Variants of a minibinder against a bacterial HxlR-like helix-turn-helix family protein

Target sequence, possibly one domain of the protein: MSAVDCPVRDVLDRIGDKWSTLILGTLAAGPHRFSAVQRTVPDISKRMLTQTFRDLERDGLVARTVFPTKPPSVEYRLTPLGQTILEPLDVLVRWADRSQADIEAARQAFDTAS

Starting binder sequence, 79 residues: SAQEAKLLIEAALILLLKFRSMDVDDEEAVERAIREAFDEGIKALGLDLSEETKRRYFARFAPIARFLWRFYKLYLRRQ

Co-folded model of the target and the binder:
Amino acid sequence: MSAVDCPVRDVLDRIGDKWSTLILGTLAAGPHRFSAVQRTVPDISKRMLTQTFRDLERDGLVARTVFPTKPPSVEYRLTPLGQTILEPLDVLVRWADRSQADIEAARQAFDTAS
Amino acid sequence: SAQEAKLLIEAALILLLKFRSMDVDDEEAVERAIREAFDEGIKALGLDLSEETKRRYFARFAPIARFLWRFYKLYLRRQ
Repeated sequence: MSAVDCPVRDVLDRIGDKWSTLILGTLAAGPHRFSAVQRTVPDISKRMLTQTFRDLERDGLVARTVFPTKPPSVEYRLTPLGQTILEPLDVLVRWADRSQADIEAARQAFDTAS
Repeated sequence: SAQEAKLLIEAALILLLKFRSMDVDDEEAVERAIREAFDEGIKALGLDLSEETKRRYFARFAPIARFLWRFYKLYLRRQ
């Protein structure tokens, strides 16, 4: 796998993306329509949500289903692969949450000593 | 069941909207919001559930809700 075309690095970048992480978390509760996800994710534009879903689909983490209704309805869900990323994300979120005070204290000590 | 799945999804959406306007570091407030979102989901779907069925569905909802809370706590906080 070349450095230019490195899917693993792209997925790691996804973990750092606010919108992708919130969308993955939201879909952990089950399939959601586009508008339902937009209502729950703070400040996301329709354009940004569309692009984020495209990126997550390309990475194989999310799938969409088009139902033959009038008008057609679309739902997004986690794929089996997408389901597997939730545990690593939860571990990182828990670490970040419990470490926040210690990190801030370390930053203050560093800044003071400088 | 299909009824349970619809309720869990609806309650999750209600809960996530509540998270946007509350102090997600206040554990007691979050636990109240989890119960409220579940009850509001029942009302929103027009469900008439026995107390036993409510208890069973809530047992499925609560872990999902607490998982969502951990994710959104990090990203909904302004610090």

The site on this HxlR-like protein is mostly helical. Target residues Thr21, Leu22, Gly25, Thr26, Ala28 and Ala29 form an uncharged central surface. His32, Ala36, Arg39, Thr40 and Pro42 make up one flank, and a helix bearing Leu86, Leu89, Val93 and Ala96, interspersed with the charged Asp90, Arg94 and Asp97, makes up the other. The binder's first helix mainly covers the Thr40 flank, while its third helix spans the center and the charged flank. All structures and binding effects described here are computed, not measured.

The starting design is the initial lead. The first swap, L16T, replaces a leucine in the binder's first helix that rests against target Thr26 and Thr40. The prediction is that L16T is neutral for binding. The shorter threonine keeps Thr40 but loses Thr26, and binder Leu13 loses target His32, so these contacts appear dispensable in this design.

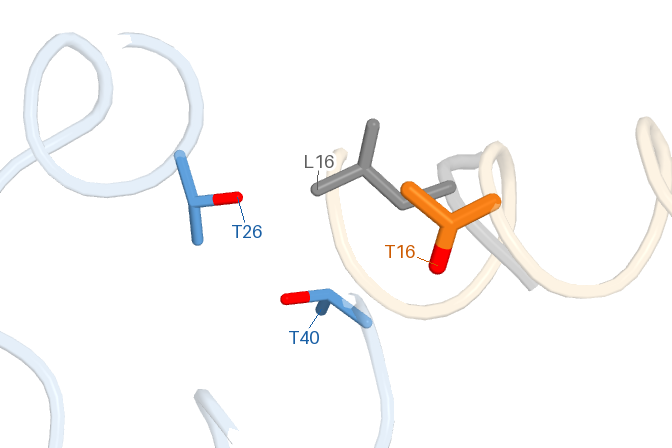
The L16T swap, with the old side chain in gray, the new one in orange, and target Thr26 and Thr40 in blue. Throughout, dashed lines are the polar contacts of just the one model drawn; a bond that most other predictions lack is treated as absent in the text.

F67H changes a third-helix phenylalanine that contacts target Ala28, Leu86 and Asp90. For F67H, predicted binding is down. The variant cannot be placed reliably on the target, so its contacts are unknown. A smaller, more polar ring may give up packing near Leu86 without supplying anything in return.

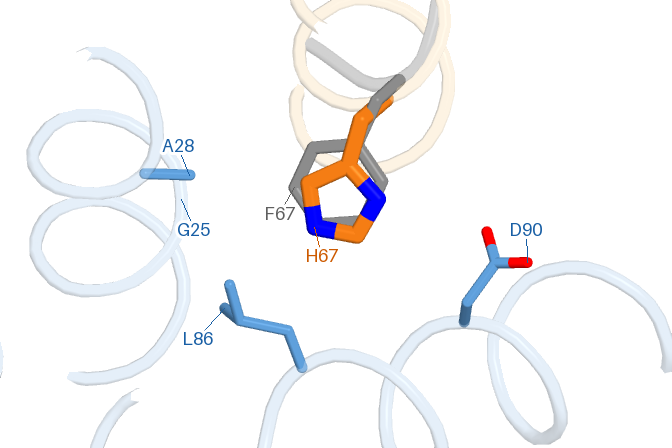
F67H with target Gly25, Ala28, Leu86 and Asp90.

L13E puts an acid in the first helix, where binder Leu13 lies against target His32 and Ala36. Compared with the current lead, the variant is predicted to bind equally well. Glu13 exchanges those contacts for a salt bridge to target Arg39, which plausibly offsets the lost packing.

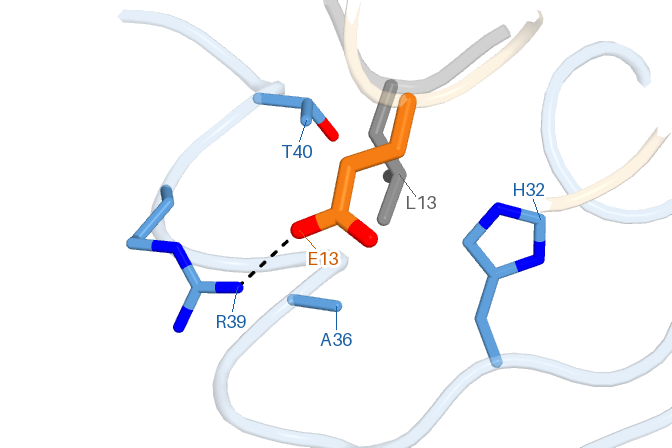
L13E with target His32, Ala36, Arg39 and Thr40.

R70K alters a third-helix arginine that forms a salt bridge with target Asp90 and lies against target Arg94 despite their like charges. In the model, R70K is a loss for binding. No dependable bound arrangement emerges. Since lysine keeps the positive charge, the reach or the flat, hydrogen-bonding guanidinium group of arginine probably matters.

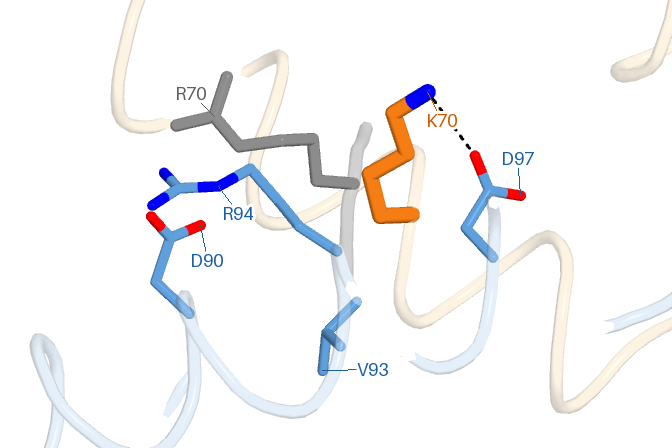
R70K with target Asp90, Val93, Arg94 and Asp97.

K73R makes the reverse exchange one turn along the helix, where binder Lys73 pairs with target Asp97. Computed binding for K73R is flat. Arg73 keeps the salt bridge, suggesting that either basic residue serves. Other contacts shift in both directions: binder Phe71 gains target Leu22, for example, while binder Leu74 loses target Val93.

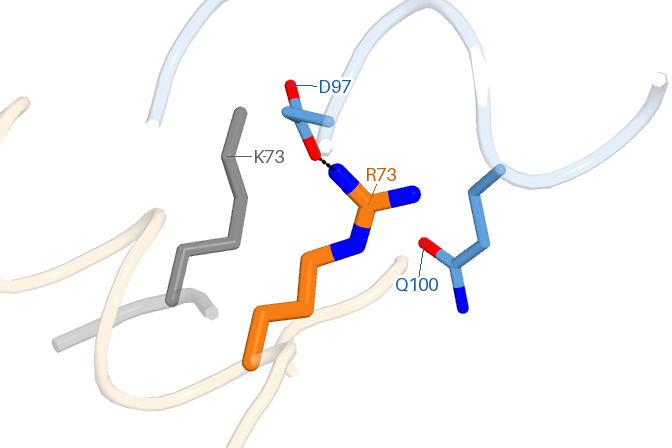
K73R with target Asp97 and Gln100.

L13M returns to the binder leucine beside target His32 and Ala36. Against the current lead, its modelled binding is equivalent. Methionine keeps both contacts and reaches target Thr40, and binder Arg78 gains a hydrogen bond to the backbone of target Asp17. One sizable nonpolar side chain seems simply to stand in for another.

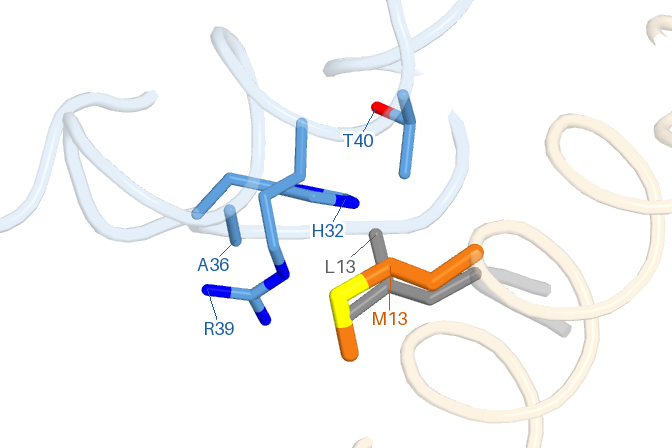
L13M with target His32, Ala36, Arg39 and Thr40.

L16Y introduces an aromatic ring where binder Leu16 meets target Thr26 and Thr40. The swap is expected to make little difference to binding. Tyr16 only grazes target Thr40 and Pro42, and the binder shifts. Its Leu13 contacts and Arg20 hydrogen bond are lost, while its Leu8, Ile64 and Phe67 gain target Ala29, Ala28 and Leu89, respectively. These changes appear to cancel.

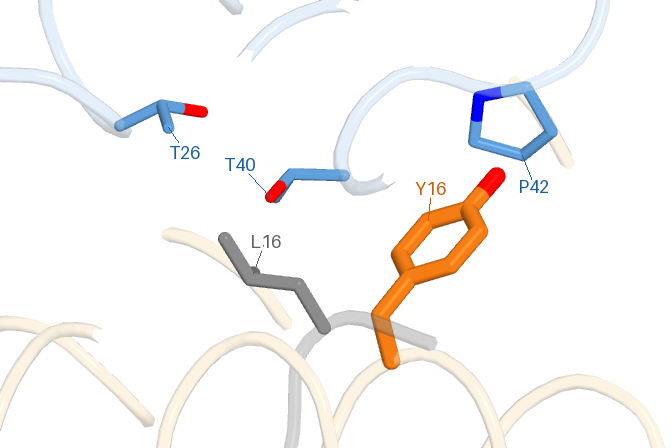
L16Y with target Thr26, Thr40 and Pro42.

Y72L removes a third-helix ring that sits against target Leu22. For Y72L, predicted binding is about level. Leucine maintains that contact, although the binder again shifts, gaining contacts around target Ala28 and Ala29 and losing others at Thr26 and Leu86. Covering Leu22 apparently does not require an aromatic residue.

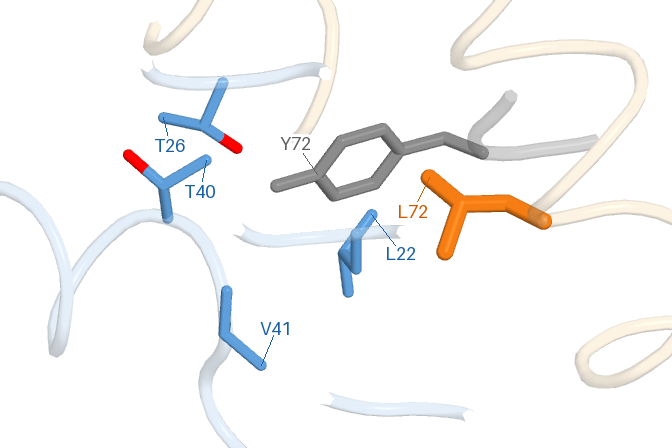
Y72L with target Leu22, Thr26, Thr40 and Val41.

R20W replaces a first-helix arginine that hydrogen-bonds to the backbone of target Arg39 and touches Pro42. Set against the current lead, the variant has much the same computed binding. Trp20 bonds instead to the backbone of target Thr40 and lies along Val41, Pro42 and Asp43, while binder Tyr75 loses target Leu22. The indole NH may substitute for arginine as a hydrogen-bond donor.

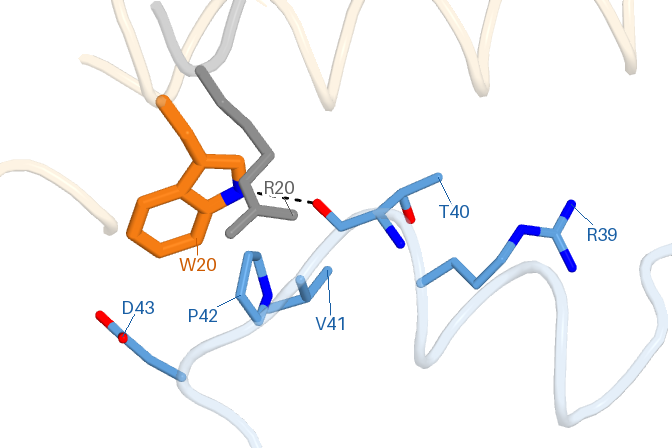
R20W with target Arg39, Thr40, Val41, Pro42 and Asp43.

L74F enlarges a third-helix residue that contacts target Val93 and Ala96. The prediction is that L74F is a gain for binding, and this variant becomes the current lead. Phe74 retains both contacts and extends to target Thr21. Elsewhere, binder Tyr75 gains target Val41 and binder Leu13 loses target His32. The ring probably fills the space between two target helices more fully than leucine does.

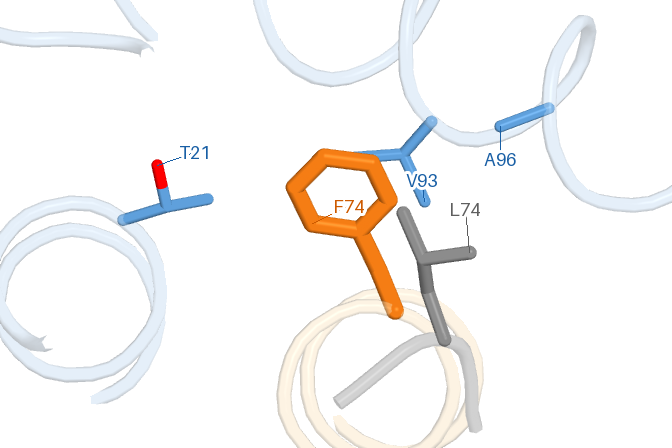
L74F with target Thr21, Val93 and Ala96.

With Phe74 carried forward, L13A shortens the first-helix leucine that now rests on target Ala36. Modelled binding for L13A is down. Alanine makes only glancing contact with target Thr40, and binder Leu17, Arg20 and Tyr75 lose packing along the same flank. Given that glutamate and methionine are tolerated in the starting design, position 13 seems to need reach more than a particular chemistry.

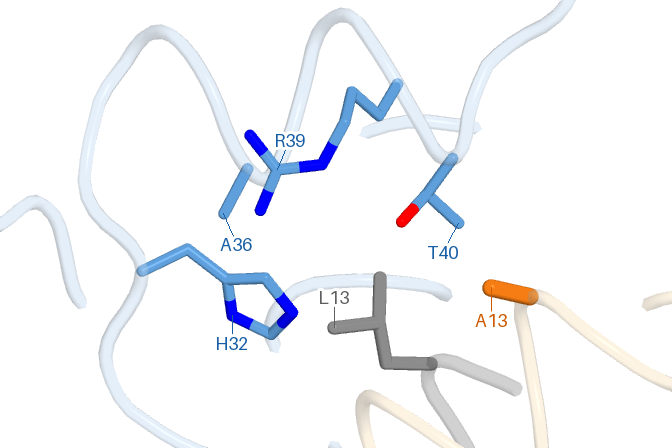
L13A with target His32, Ala36, Arg39 and Thr40.

R20Y replaces the binder arginine that, in the current lead, bonds to the backbone of target Arg39 and contacts Thr40 and Pro42. Relative to that lead, the variant is predicted to bind far worse. Its placement is too uncertain for contacts to explain the result. Tyrosine may be unable to position a donor as arginine and tryptophan do, although the tryptophan result comes from a design without Phe74.

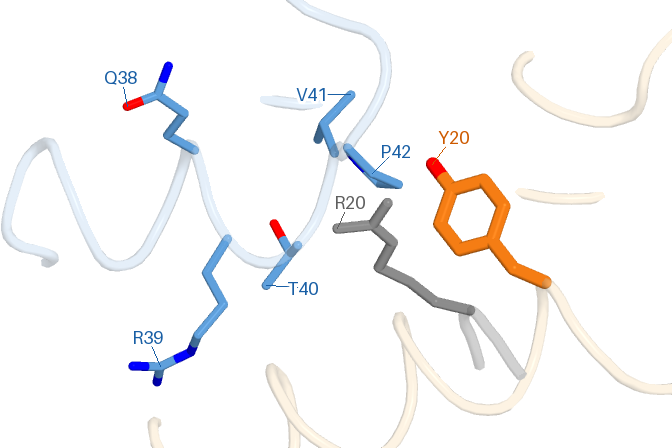
R20Y with target Gln38, Arg39, Thr40, Val41 and Pro42.

L16T is next applied to the Phe74 lead, in which binder Leu16 still touches target Thr26 and Thr40. Here the swap is a predicted loss for binding. Threonine again keeps only Thr40. Binder Leu17 and Arg20 also lose target Thr40, and binder Phe71 loses target Asp90, although binder Tyr72 gains a hydrogen bond to the Thr40 backbone. This wider loosening may explain why a swap that is neutral in the starting design carries a cost here.

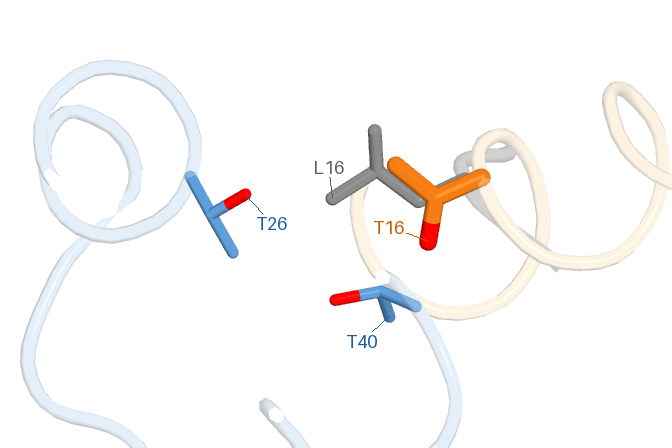
L16T with target Thr26 and Thr40.

F67R places a positive charge in the third helix, where binder Phe67 contacts target Gly25, Ala28, Leu86 and Asp90. For F67R, predicted binding is up by a large margin, and the swap joins L74F in the current lead. Arg67 still lies against Leu86 and Asp90 and forms salt bridges with target Glu87 and Asp90. Binder Ile9 and Leu13 pick up target His32 and binder Ile64 gains target Ala28, while some packing on target Arg39 to Val41 is lost. Arginine likely suits this spot because its long stem covers the leucine while its tip reaches the acids, which the shorter, mostly neutral histidine would do poorly.

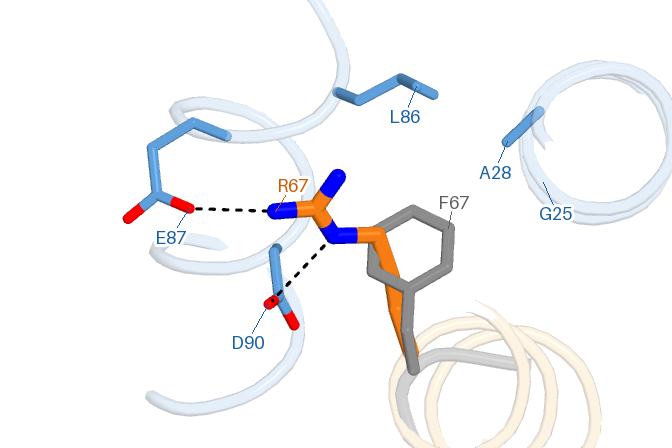
F67R with target Gly25, Ala28, Leu86, Glu87 and Asp90.

A5T changes an alanine early in the binder's first helix that just brushes target Ala29. Measured against the current lead in the model, its predicted binding is equivalent. Thr5 makes only marginal contact with target Ala29 and Pro31, and binder Gln79 loses a hydrogen bond to target Lys18. Position 5 is probably too peripheral for this change to matter.

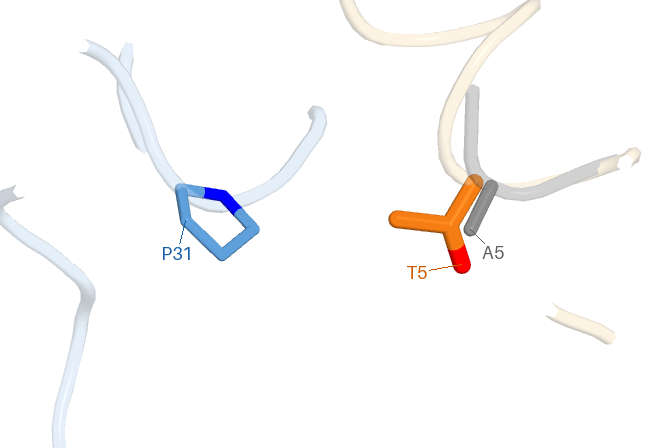
A5T with target Pro31.

L8N substitutes a polar amide for a first-helix leucine that also lightly touches target Ala29. In the model, L8N leaves binding essentially unchanged. Asn8 keeps the same faint contact, which suggests that neither side chain contributes much to the interface.

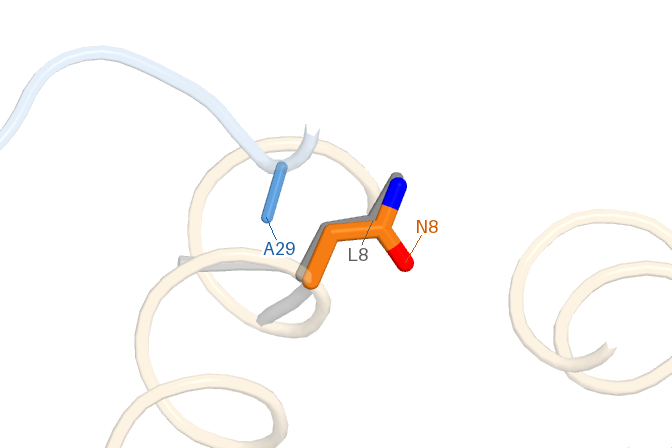
L8N with target Ala29.

R78M alters the end of the third helix, where binder Arg78 lies against target Gly16 and hydrogen-bonds to the backbone of Gly16 and Asp17. Computed binding for R78M is up, and the swap is added to the current lead. Met78 gives up the hydrogen bonds but nestles against both residues, and binder Leu13 gains target Thr40. A flexible, uncharged side chain may cover this patch without the cost of stripping water from a charged group.

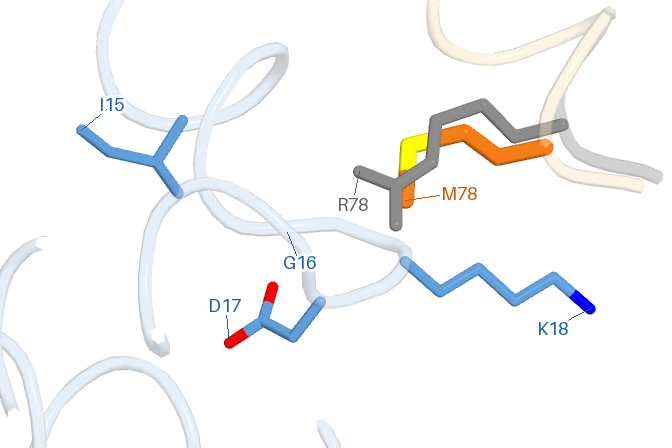
R78M with target Ile15, Gly16, Asp17 and Lys18.

Y72W enlarges the third-helix ring that now contacts target Leu22 and Pro42. Compared with the current lead, the variant is expected to bind about equally, and it is not retained. Trp72 touches the same residues, while binder Arg67 loses its salt bridge to target Asp90. Together with Y72L, this suggests that position 72 accepts a range of bulky hydrophobic side chains.

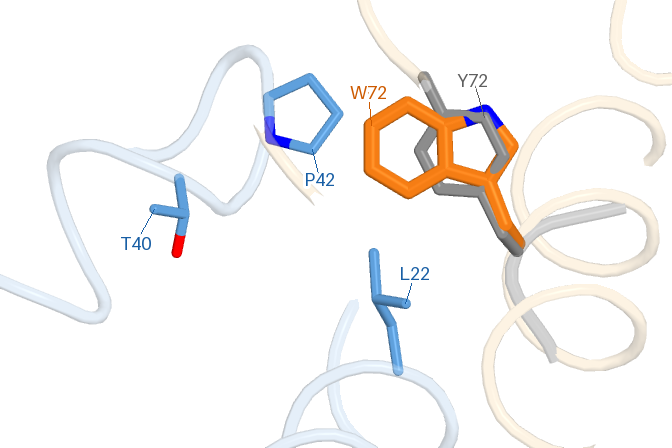
Y72W with target Leu22, Thr40 and Pro42.

The best design of the series carries F67R, L74F and R78M. It is predicted to bind far better than the starting design, and its interface is modelled with confidence.

Final binder sequence: SAQEAKLLIEAALILLLKFRSMDVDDEEAVERAIREAFDEGIKALGLDLSEETKRRYFARFAPIARRLWRFYKFYLRMQ

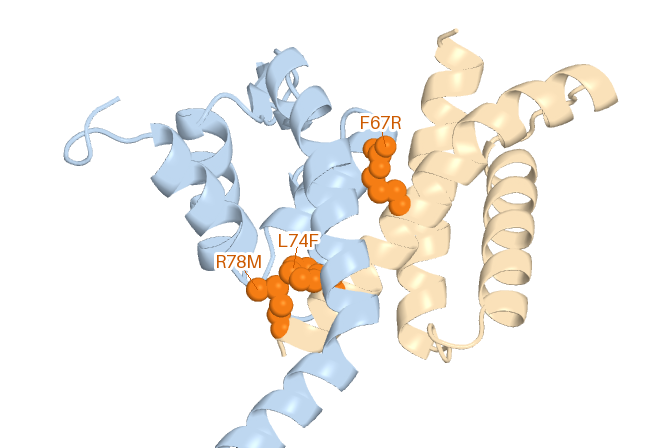
The final complex, with the target in pale blue, the binder in pale orange, and the side chains that differ from the start as orange spheres.

Overall, the predictions favor a third helix that combines nonpolar packing with arginines facing the target's acids. Binder Ile64, Leu68, Phe71, Tyr72 and Tyr75 cover the central surface, although only position 72 of these is varied here. Phenylalanine is favored at 74, spanning target Thr21, Val93 and Ala96, and methionine at 78, against target Gly16 and Asp17. Arginine is favored at 67 and 70, both of which pair with target Asp90 in the final model, where the bridge to Glu87 no longer appears. Binder Arg77 engages target Asp97 and Gln100.

On the binder's first helix, the predictions favor a side chain longer than alanine at 13, leucine at 16 against target Thr26 and Thr40, and a residue at 20 that can donate a hydrogen bond to the target backbone at Arg39 or Thr40. Binder positions 5, 8, 72 and 73 tolerate the swaps examined. The choices to avoid, on these predictions, are histidine at 67, lysine at 70 and, at least alongside Phe74, alanine at 13, threonine at 16 and especially tyrosine at 20.